Designing a minibinder against a mycobacterial acyl-CoA dehydrogenase/oxidase domain protein

The target is an acyl-CoA dehydrogenase/oxidase N-terminal domain-containing protein from Mycobacteriaceae.

Target sequence: MKTLMDDEERVIVETAAAFAEKRLAPHALEWDATHHFPVEVMREAAELGMAAIYCREDAGGSGLRRLDGVRIFEQLAIADPVIAAYLSIHNMCAWMIDSYGTEEQRKTWVPQLAPMTAVASYCLTEPGAGSDASALSTRAVRSGPDRTQITCSTASSSSSPAPGSRTCMW

Starting binder sequence: MDLAEAFSVLAEIEDARKKGDPEKLRRKMVKFFRLFRDSDEPVTEEEIESASEKYPDAFKGSGGYLSDFLYYFF

Co-folded model of the target and the binder:
Amino acid sequence: MKTLMDDEERVIVETAAAFAEKRLAPHALEWDATHHFPVEVMREAAELGMAAIYCREDAGGSGLRRLDGVRIFEQLAIADPVIAAYLSIHNMCAWMIDSYGTEEQRKTWVPQLAPMTAVASYCLTEPGAGSDASALSTRAVRSGPDRTQITCSTASSSSSPAPGSRTCMW
Amino acid sequence: MDLAEAFSVLAEIEDARKKGDPEKLRRKMVKFFRLFRDSDEPVTEEEIESASEKYPDAFKGSGGYLSDFLYYFF
Repeated sequence: MKTLMDDEERVIVETAAAFAEKRLAPHALEWDATHHFPVEVMREAAELGMAAIYCREDAGGSGLRRLDGVRIFEQLAIADPVIAAYLSIHNMCAWMIDSYGTEEQRKTWVPQLAPMTAVASYCLTEPGAGSDASALSTRAVRSGPDRTQITCSTASSSSSPAPGSRTCMW
Repeated sequence: MDLAEAFSVLAEIEDARKKGDPEKLRRKMVKFFRLFRDSDEPVTEEEIESASEKYPDAFKGSGGYLSDFLYYFF
């Protein structure tokens, strides 16, 4: 069942739609064809509160609900599905740190993820190589050429996969 | 939520990404988010566990991502 949107929810959707139409749609095919990651445009989305949607406000998040995030990603996907998928993964990583990290981890990483000063990626440890749903944990590691990327992953507490054996999503 | 549909759509997203079909990717990604938008309740751990028993091959590779993604959106 679809819930009627209140005024705040409508503004959130309208803001995302306008951003997607103006900043994403004109470039989406070119960015895809050239494998370009438009970090400056992504940081514009972050300035609008779209990079740490579910994170608590005390660490710089937007403090919004899951449905708000889904509506944002829907609007972004209409214009550029690759950017929408990436932002959803960045948000998932930020939320996992905010929800399951220590207070020190939260205060270290969420303030960098919310403005996209640091950019997150998500890697799944190979499920059959030692992963176990009951032993999964979340961790964050700096990665990428200039250490501006943060890789979040789940791993069995009983295994430590080699870096080259991870499956990274988006 | 209909998890079989969600897995089917996620598989189509991965196929479109691998084949470089941007229009199909757009349509399927929008459909994927609308499945969550239109859900009345979050997906429960019991539903995810039941789905993993019914569709074990879907939880390999990108299906493992779907399991985490469903927790993220519940």

All structures and outcomes here are computed predictions, and none has been tested by experiment.

Step 1. What happens when the starting binder's Leu25, in helix 2, changes to Met? Result: The edit is predicted to destabilize the complex severely. Leu25 rests against target Pro81, whereas the variant has no reliable pose from which to read contacts. Compact, branched leucine may fit here better than flexible methionine. The starting design remains the parent, the best design so far, on which the next edit is made.

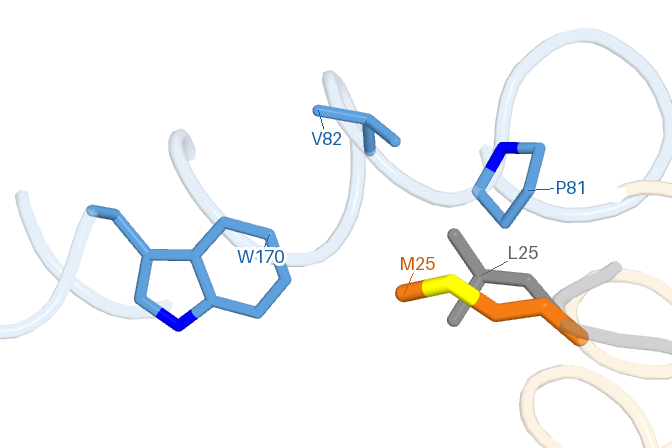
Leu25 to Met near target Pro81, Val82 and Trp170, with the old side chain gray, the new one orange and target residues blue. Here and below, any dashes link polar atoms that lie close in one sampled model; the text counts only contacts that most of the models share.

Step 2. How does the binder fare with Pro22 to Phe, Phe69 to Tyr and Tyr72 to Phe? Result: Predicted binding is improved, and this becomes the parent. In helix 2, Pro22 only grazes the target, while Phe22 covers target Ala28, Leu29, Asp32, Pro81 and Val82. In helix 4, Tyr69 turns a packing contact with target Ser88 into a hydrogen bond and reaches Ile89 and Met169. Phe72 keeps tyrosine's contacts with target Arg66, Met92 and Trp95. Wider coverage and the new bond could both help, but their contributions cannot be separated.

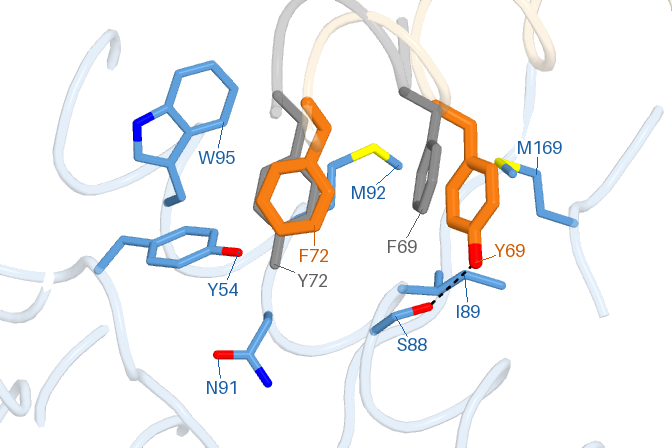
Tyr72 to Phe and Phe69 to Tyr near target Ser88, Ile89, Met92 and Trp95.

Step 3. What does binder Tyr65 to Phe do in helix 4? Result: It is predicted to stabilize the complex and is carried forward. Tyr65 hydrogen-bonds to the backbone of target Cys168 and touches Leu124 and Thr167. Phe65 trades these for target Ile89 and Met92, keeping Tyr122 and Met169. The pose shifts, and binder Phe36 and Ser39 gain backbone hydrogen bonds to target Arg66. Without its hydroxyl, the ring probably settles more easily among nonpolar side chains.

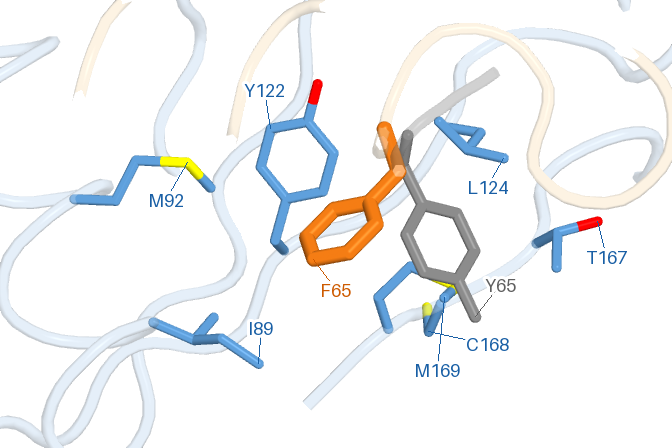
Tyr65 to Phe among target Ile89, Met92, Tyr122, Cys168 and Met169.

Step 4. What follows from binder Val30 to Trp with Phe74 to Asp? Result: The pair scores far below the parent and is dropped. No dependable pose emerges. In the parent, Val30 in helix 2 meets target Ala77 and Ile78, while terminal Phe74 touches target Val70 and bonds through the backbone to Arg66. Tryptophan may be too bulky, or aspartate poorly suited to lying beside valine.

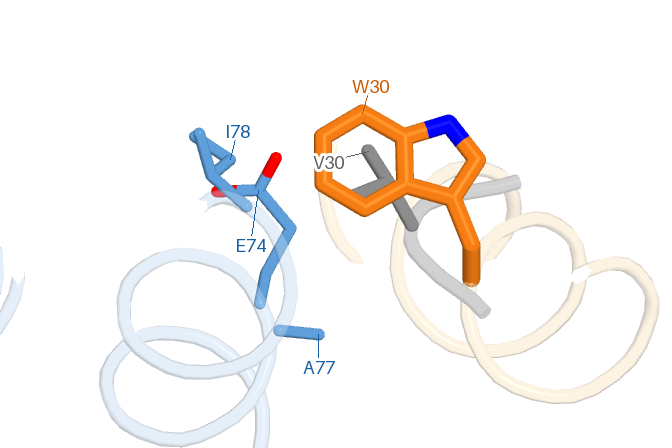
Val30 to Trp beside target Glu74, Ala77 and Ile78.

Step 5. How do binder Phe33 to Asn, Arg34 to Lys and Phe65 to Met work together? Result: They are predicted to diminish binding sharply, so the parent stays. The variant cannot be placed with confidence. The edits remove the helix 2 ring lying on target Phe73, Glu74 and Ala77, alter a salt-bridge partner of Glu74, and remove the helix 4 ring beside target Ile89 and Tyr122. Any of these could contribute.

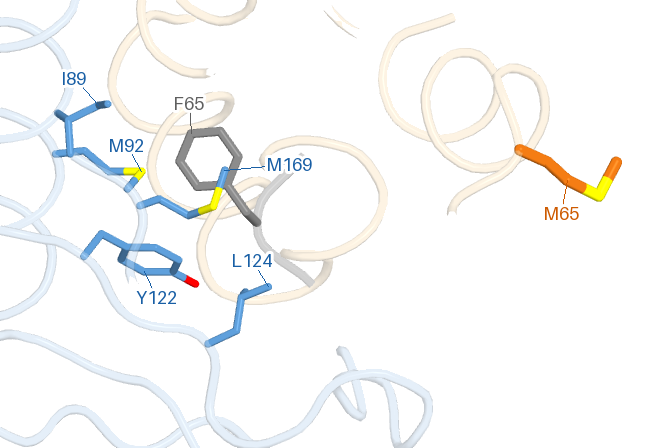
Phe65 to Met, laid onto the parent's pose, near target Ile89, Met92, Tyr122 and Met169.

Step 6. What about binder Phe33 to Leu alone? Result: Predicted binding is reduced, and Phe33 stays. Leucine still touches target Phe73 and Glu74 but loses Ala77, which binder Met29 picks up. Binder Phe36 and Ser39 also lose their bonds to target Arg66. A broad ring seems to cover this stretch of target helix better than a smaller aliphatic group.

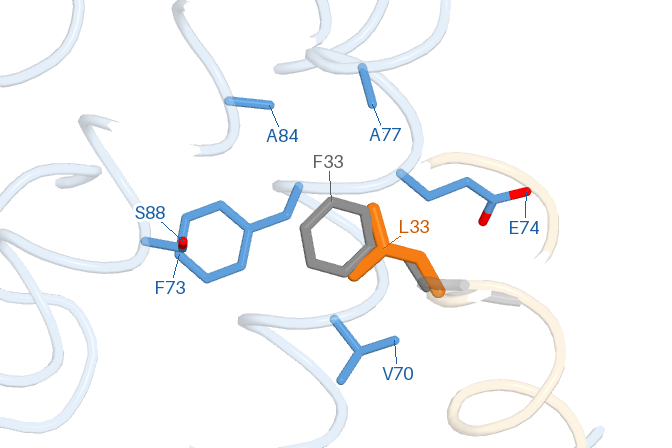
Phe33 to Leu against target Phe73, Glu74 and Ala77.

Step 7. What comes of binder Asp40 to Ser with Tyr69 to Leu? Result: This variant scores below the parent and is set aside. Loop residue Asp40 only brushes target Lys2 and Arg66, and serine makes no lasting contact. Leu69 lies against target Ser88, Ile89 and Met92 but cannot supply tyrosine's hydrogen bond to Ser88, and the pose moves. The missing bond is a plausible cause, though removing a negative charge near basic residues may also matter.

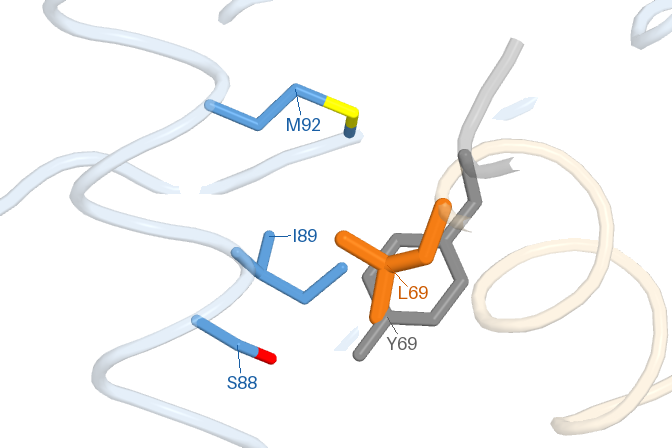
Tyr69 to Leu beside target Ser88, Ile89 and Met92.

Step 8. How does binder Arg34 to Tyr affect the complex? Result: Strong destabilization is predicted, and the edit is discarded. From helix 2, Arg34 both lies against target Glu74 and forms a salt bridge with it. Neutral tyrosine hardly reaches that residue. The size of the drop suggests that this charge pair is an important anchor.

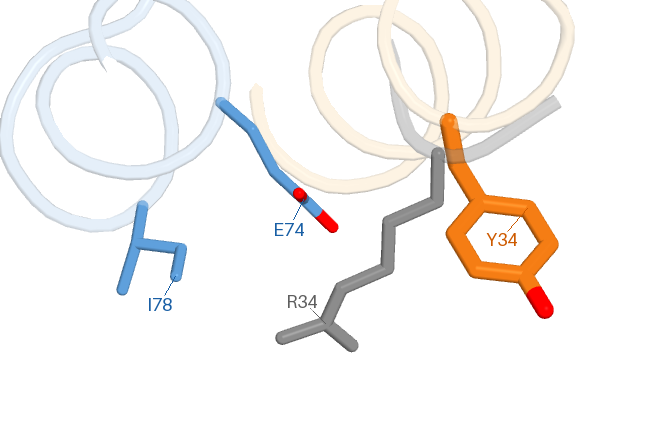
Arg34 to Tyr near target Glu74 and Ile78.

Step 9. What is the effect of binder Asp68 to Tyr, in helix 4? Result: The edit is predicted to diminish binding and is not kept. Asp68 hydrogen-bonds to Tyr122 on a target strand, while Tyr68 leans on target Leu124 instead. Binder Phe72 also loses touch with target Tyr100. The new packing apparently does not replace a well-placed hydrogen-bond acceptor.

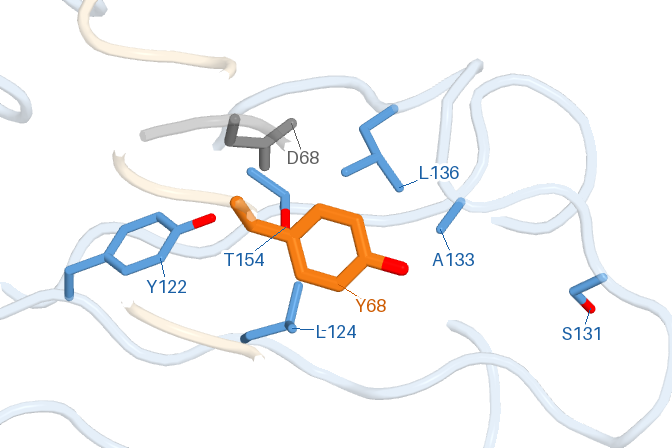
Asp68 to Tyr near target Tyr122 and Leu124.

Step 10. Where does binder Phe22 to Met leave the design? Result: It scores below the parent, which keeps Phe22. The ring spans target Ala28, Leu29, Asp32 and Pro81, whereas methionine reaches only Asp32 and Val82. Both side chains are hydrophobic, so the ring's breadth probably matters for bridging these target helices.

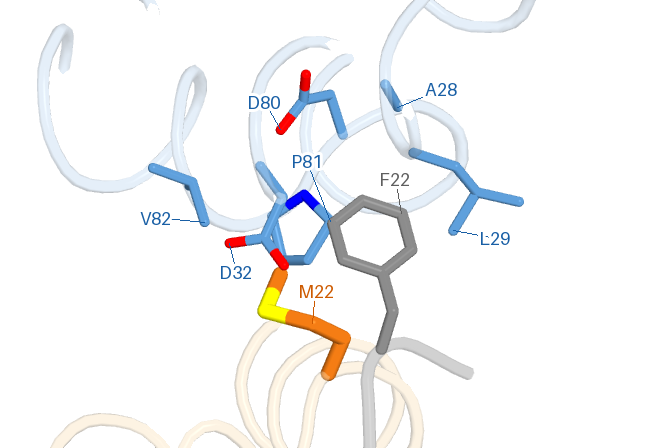
Phe22 to Met near target Ala28, Leu29, Asp32, Pro81 and Val82.

Step 11. What happens with binder Arg37 to Lys, Pro42 to Trp and Phe72 to Met? Result: Predicted binding is reduced, and all are dropped. Lys37 in helix 2 preserves the salt bridge to target Glu74, and loop residue Trp42 touches target Arg66 as proline does. Met72 keeps target Trp95 but exchanges Tyr100 and Leu136 for Tyr54, Asn91 and Met92. Binder Phe74 loses its backbone bond to target Arg66. These contacts point to no clear cause.

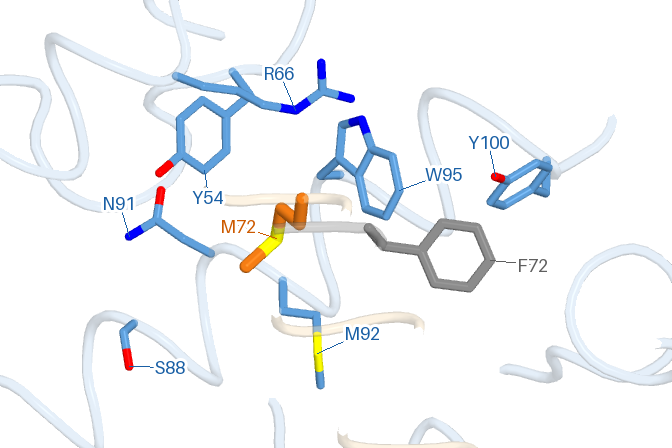
Phe72 to Met among target Tyr54, Asn91, Met92, Trp95 and Tyr100.

Step 12. How does helix 2 of the binder respond to Leu25 to Glu, Val30 to Ile and Phe33 to Tyr? Result: The set is predicted to destabilize the complex, so the parent is retained. Ile30 and Tyr33 keep their predecessors' contacts. Glu25 still touches target Pro81 but brings a negative charge close to target Asp32. Repulsion is a reasonable explanation, although that edit is not tested alone.

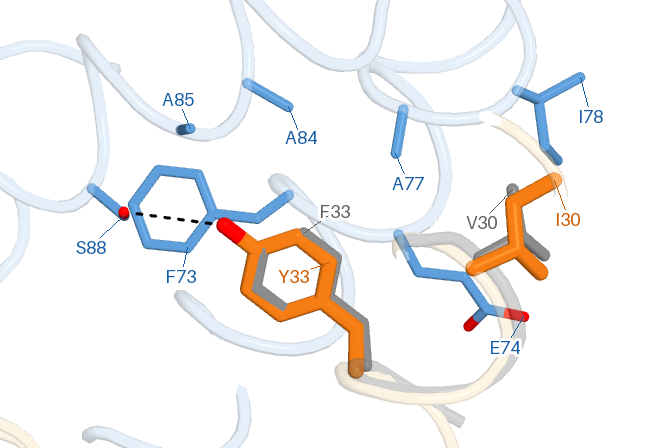
Phe33 to Tyr and Val30 to Ile along target Phe73, Glu74, Ala77 and Ile78.

Step 13. What do binder Phe22 to Asn and Leu25 to Ile produce? Result: Predicted binding is greatly reduced, and neither is kept. Asn22 hydrogen-bonds to target Asp32 but gives up the ring's packing on Ala28, Leu29 and Pro81. Ile25 still meets target Pro81. Lost nonpolar coverage would agree with step 10, though isoleucine's different branching may add to the cost.

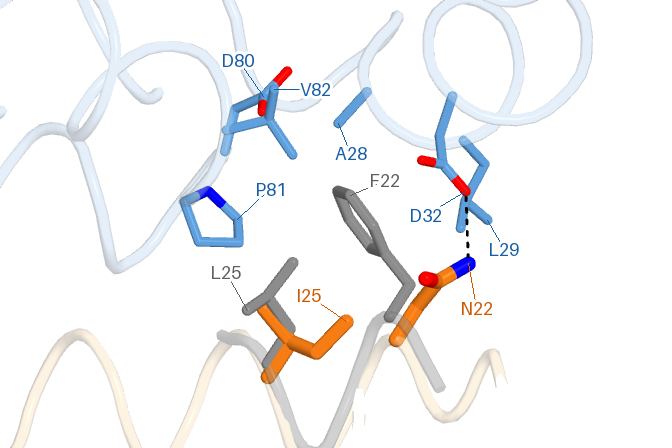
Phe22 to Asn and Leu25 to Ile near target Ala28, Leu29, Asp32 and Pro81.

Step 14. What follows from binder Ser62 to Tyr with Phe74 to Ala? Result: The pair is predicted to boost binding and forms the new parent. In helix 4, Ser62 scarcely touches target Leu124, whereas Tyr62 rests on target Ala85. Ala74 gives up phenylalanine's contacts. The pose shifts, and binder Tyr69 now hydrogen-bonds to target Tyr54 and the Ser88 backbone. Either edit might permit this seating. Binder Phe36 and Ser39 lose their bonds to target Arg66 here too, so those bonds appear dispensable.

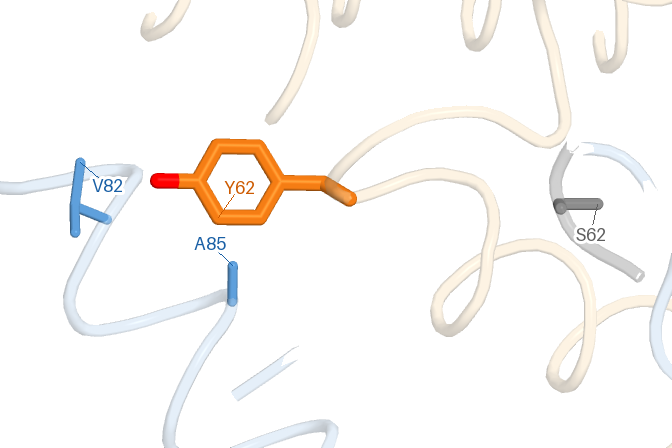
Ser62 to Tyr near target Val82 and Ala85, with the old binder laid onto the new pose.

Step 15. How do binder Met29 to Tyr and Ile48 to Val fare? Result: They score far below the parent and are discarded. Tyr29 in helix 2 keeps target Pro81 and Ala85 but loses Ala77. The pose changes, and binder Tyr69 loses its bond to the target Ser88 backbone. A rigid ring may fit less well than pliable methionine. Position 48 in helix 3 has no stable target contact with either side chain, but could affect the binder's fold.

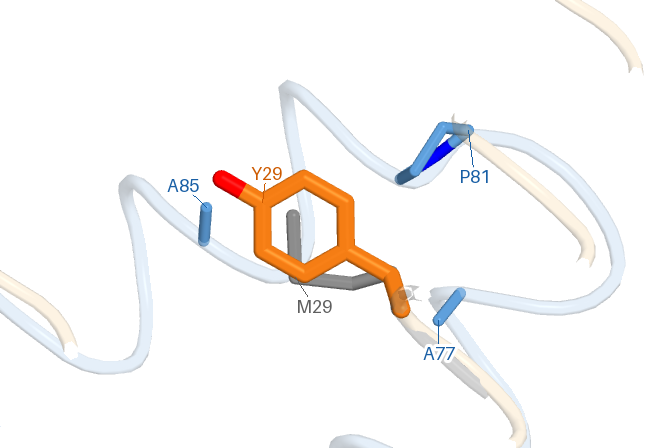
Met29 to Tyr beside target Ala77, Pro81 and Ala85.

Step 16. What about binder Gly61 to Asp with Tyr71 to His? Result: Predicted binding is reduced, so the parent stands. Loop position 61 remains at the fringe of the interface. His71 in helix 4 reaches target Trp95, where tyrosine has no persistent contact. However, the pose shifts, binder Tyr62 leaves target Ala85, and binder Tyr69 loses its bond to target Tyr54. These losses may outweigh the gains.

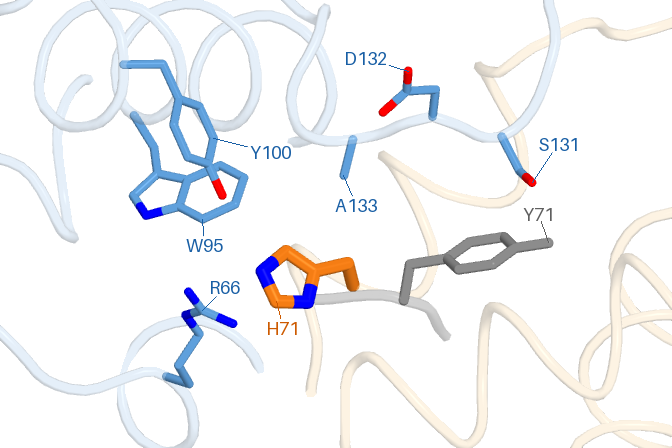
Tyr71 to His near target Arg66, Trp95 and Tyr100.

Step 17. What is the outcome of binder Phe22 to Asn with Phe72 to Ile? Result: The edits are predicted to destabilize the complex substantially and are dropped. Asn22 again swaps broad packing for a hydrogen bond to target Asp32. Ile72 keeps target Met92 and Trp95 and adds Ala133, but loses Tyr54 and Arg66, including the backbone bond. Both Asn22 variants fall steeply, which casts suspicion on it without clearing Ile72.

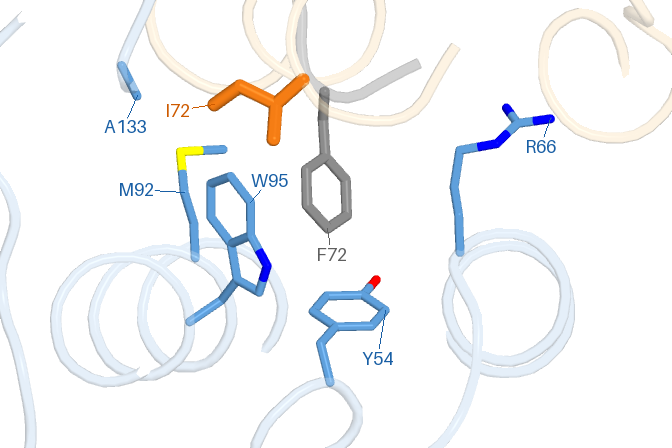
Phe72 to Ile among target Tyr54, Arg66, Met92, Trp95 and Ala133.

Step 18. What do binder Phe65 to Leu and Tyr71 to Phe do? Result: Together they are predicted to diminish binding, and the parent is kept. Leu65 holds target Tyr122 and gains Cys168 but loses Ile89 and Met169. Phe71 picks up target Gly130 and Ser131, while binder Tyr62 leaves target Ala85. Leucine may fill the site less well than a ring, though the paired edit leaves this uncertain.

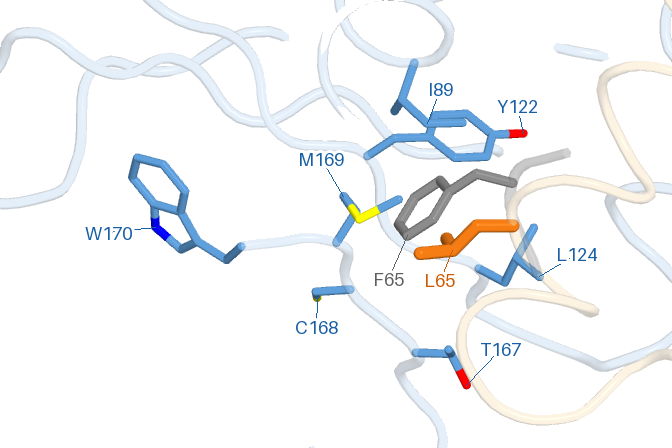
Phe65 to Leu near target Ile89, Tyr122, Cys168 and Met169.

The best design is the one from step 14, which scores far above the start and has a confidently predicted interface. It carries Pro22 to Phe, Ser62 to Tyr, Tyr65 to Phe, Phe69 to Tyr, Tyr72 to Phe and Phe74 to Ala.

Final binder sequence: MDLAEAFSVLAEIEDARKKGDFEKLRRKMVKFFRLFRDSDEPVTEEEIESASEKYPDAFKGYGGFLSDYLYFFA

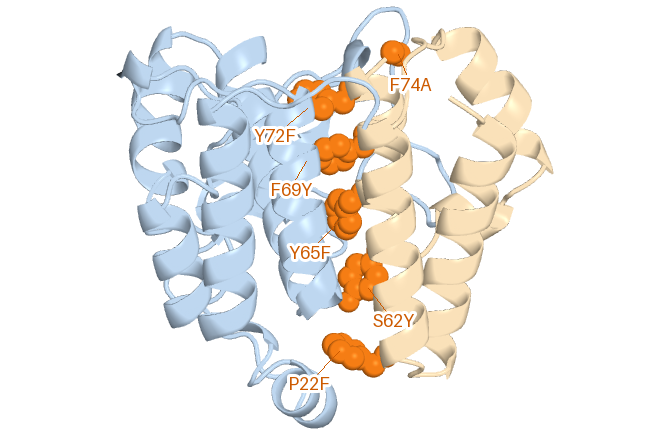
The final complex, with the target pale blue, the binder pale orange and side chains that differ from the start as orange spheres.

What does this target want from a binder? The predictions favor broad hydrophobic packing from helices 2 and 4, secured by specific polar contacts. On helix 2, they favor a ring at binder position 22 across target Ala28, Leu29 and Pro81, leucine at 25 on Pro81, and a ring at 33 against target Phe73. Binder Met29 and Val30 cover the surface around target Ala77, while Arg34 and Arg37 pair with target Glu74.

On helix 4, the predictions favor binder Phe65 against target Ile89, Tyr122 and Met169, and Asp68 as a hydrogen-bond partner for Tyr122. Binder Tyr69 supplies hydrogen bonds to target Tyr54 and Ser88, and Phe72 sits against target Met92 and Trp95. Binder Tyr62 on target Ala85 is favored in combination with Ala74.

Single edits argue against methionine at binder position 22 or 25, leucine at 33, and tyrosine at 34, 65 or 68. With less certainty, combined edits argue against a small polar residue at 22, a negative charge at 25 near target Asp32, and bulky rings at 29 or 30.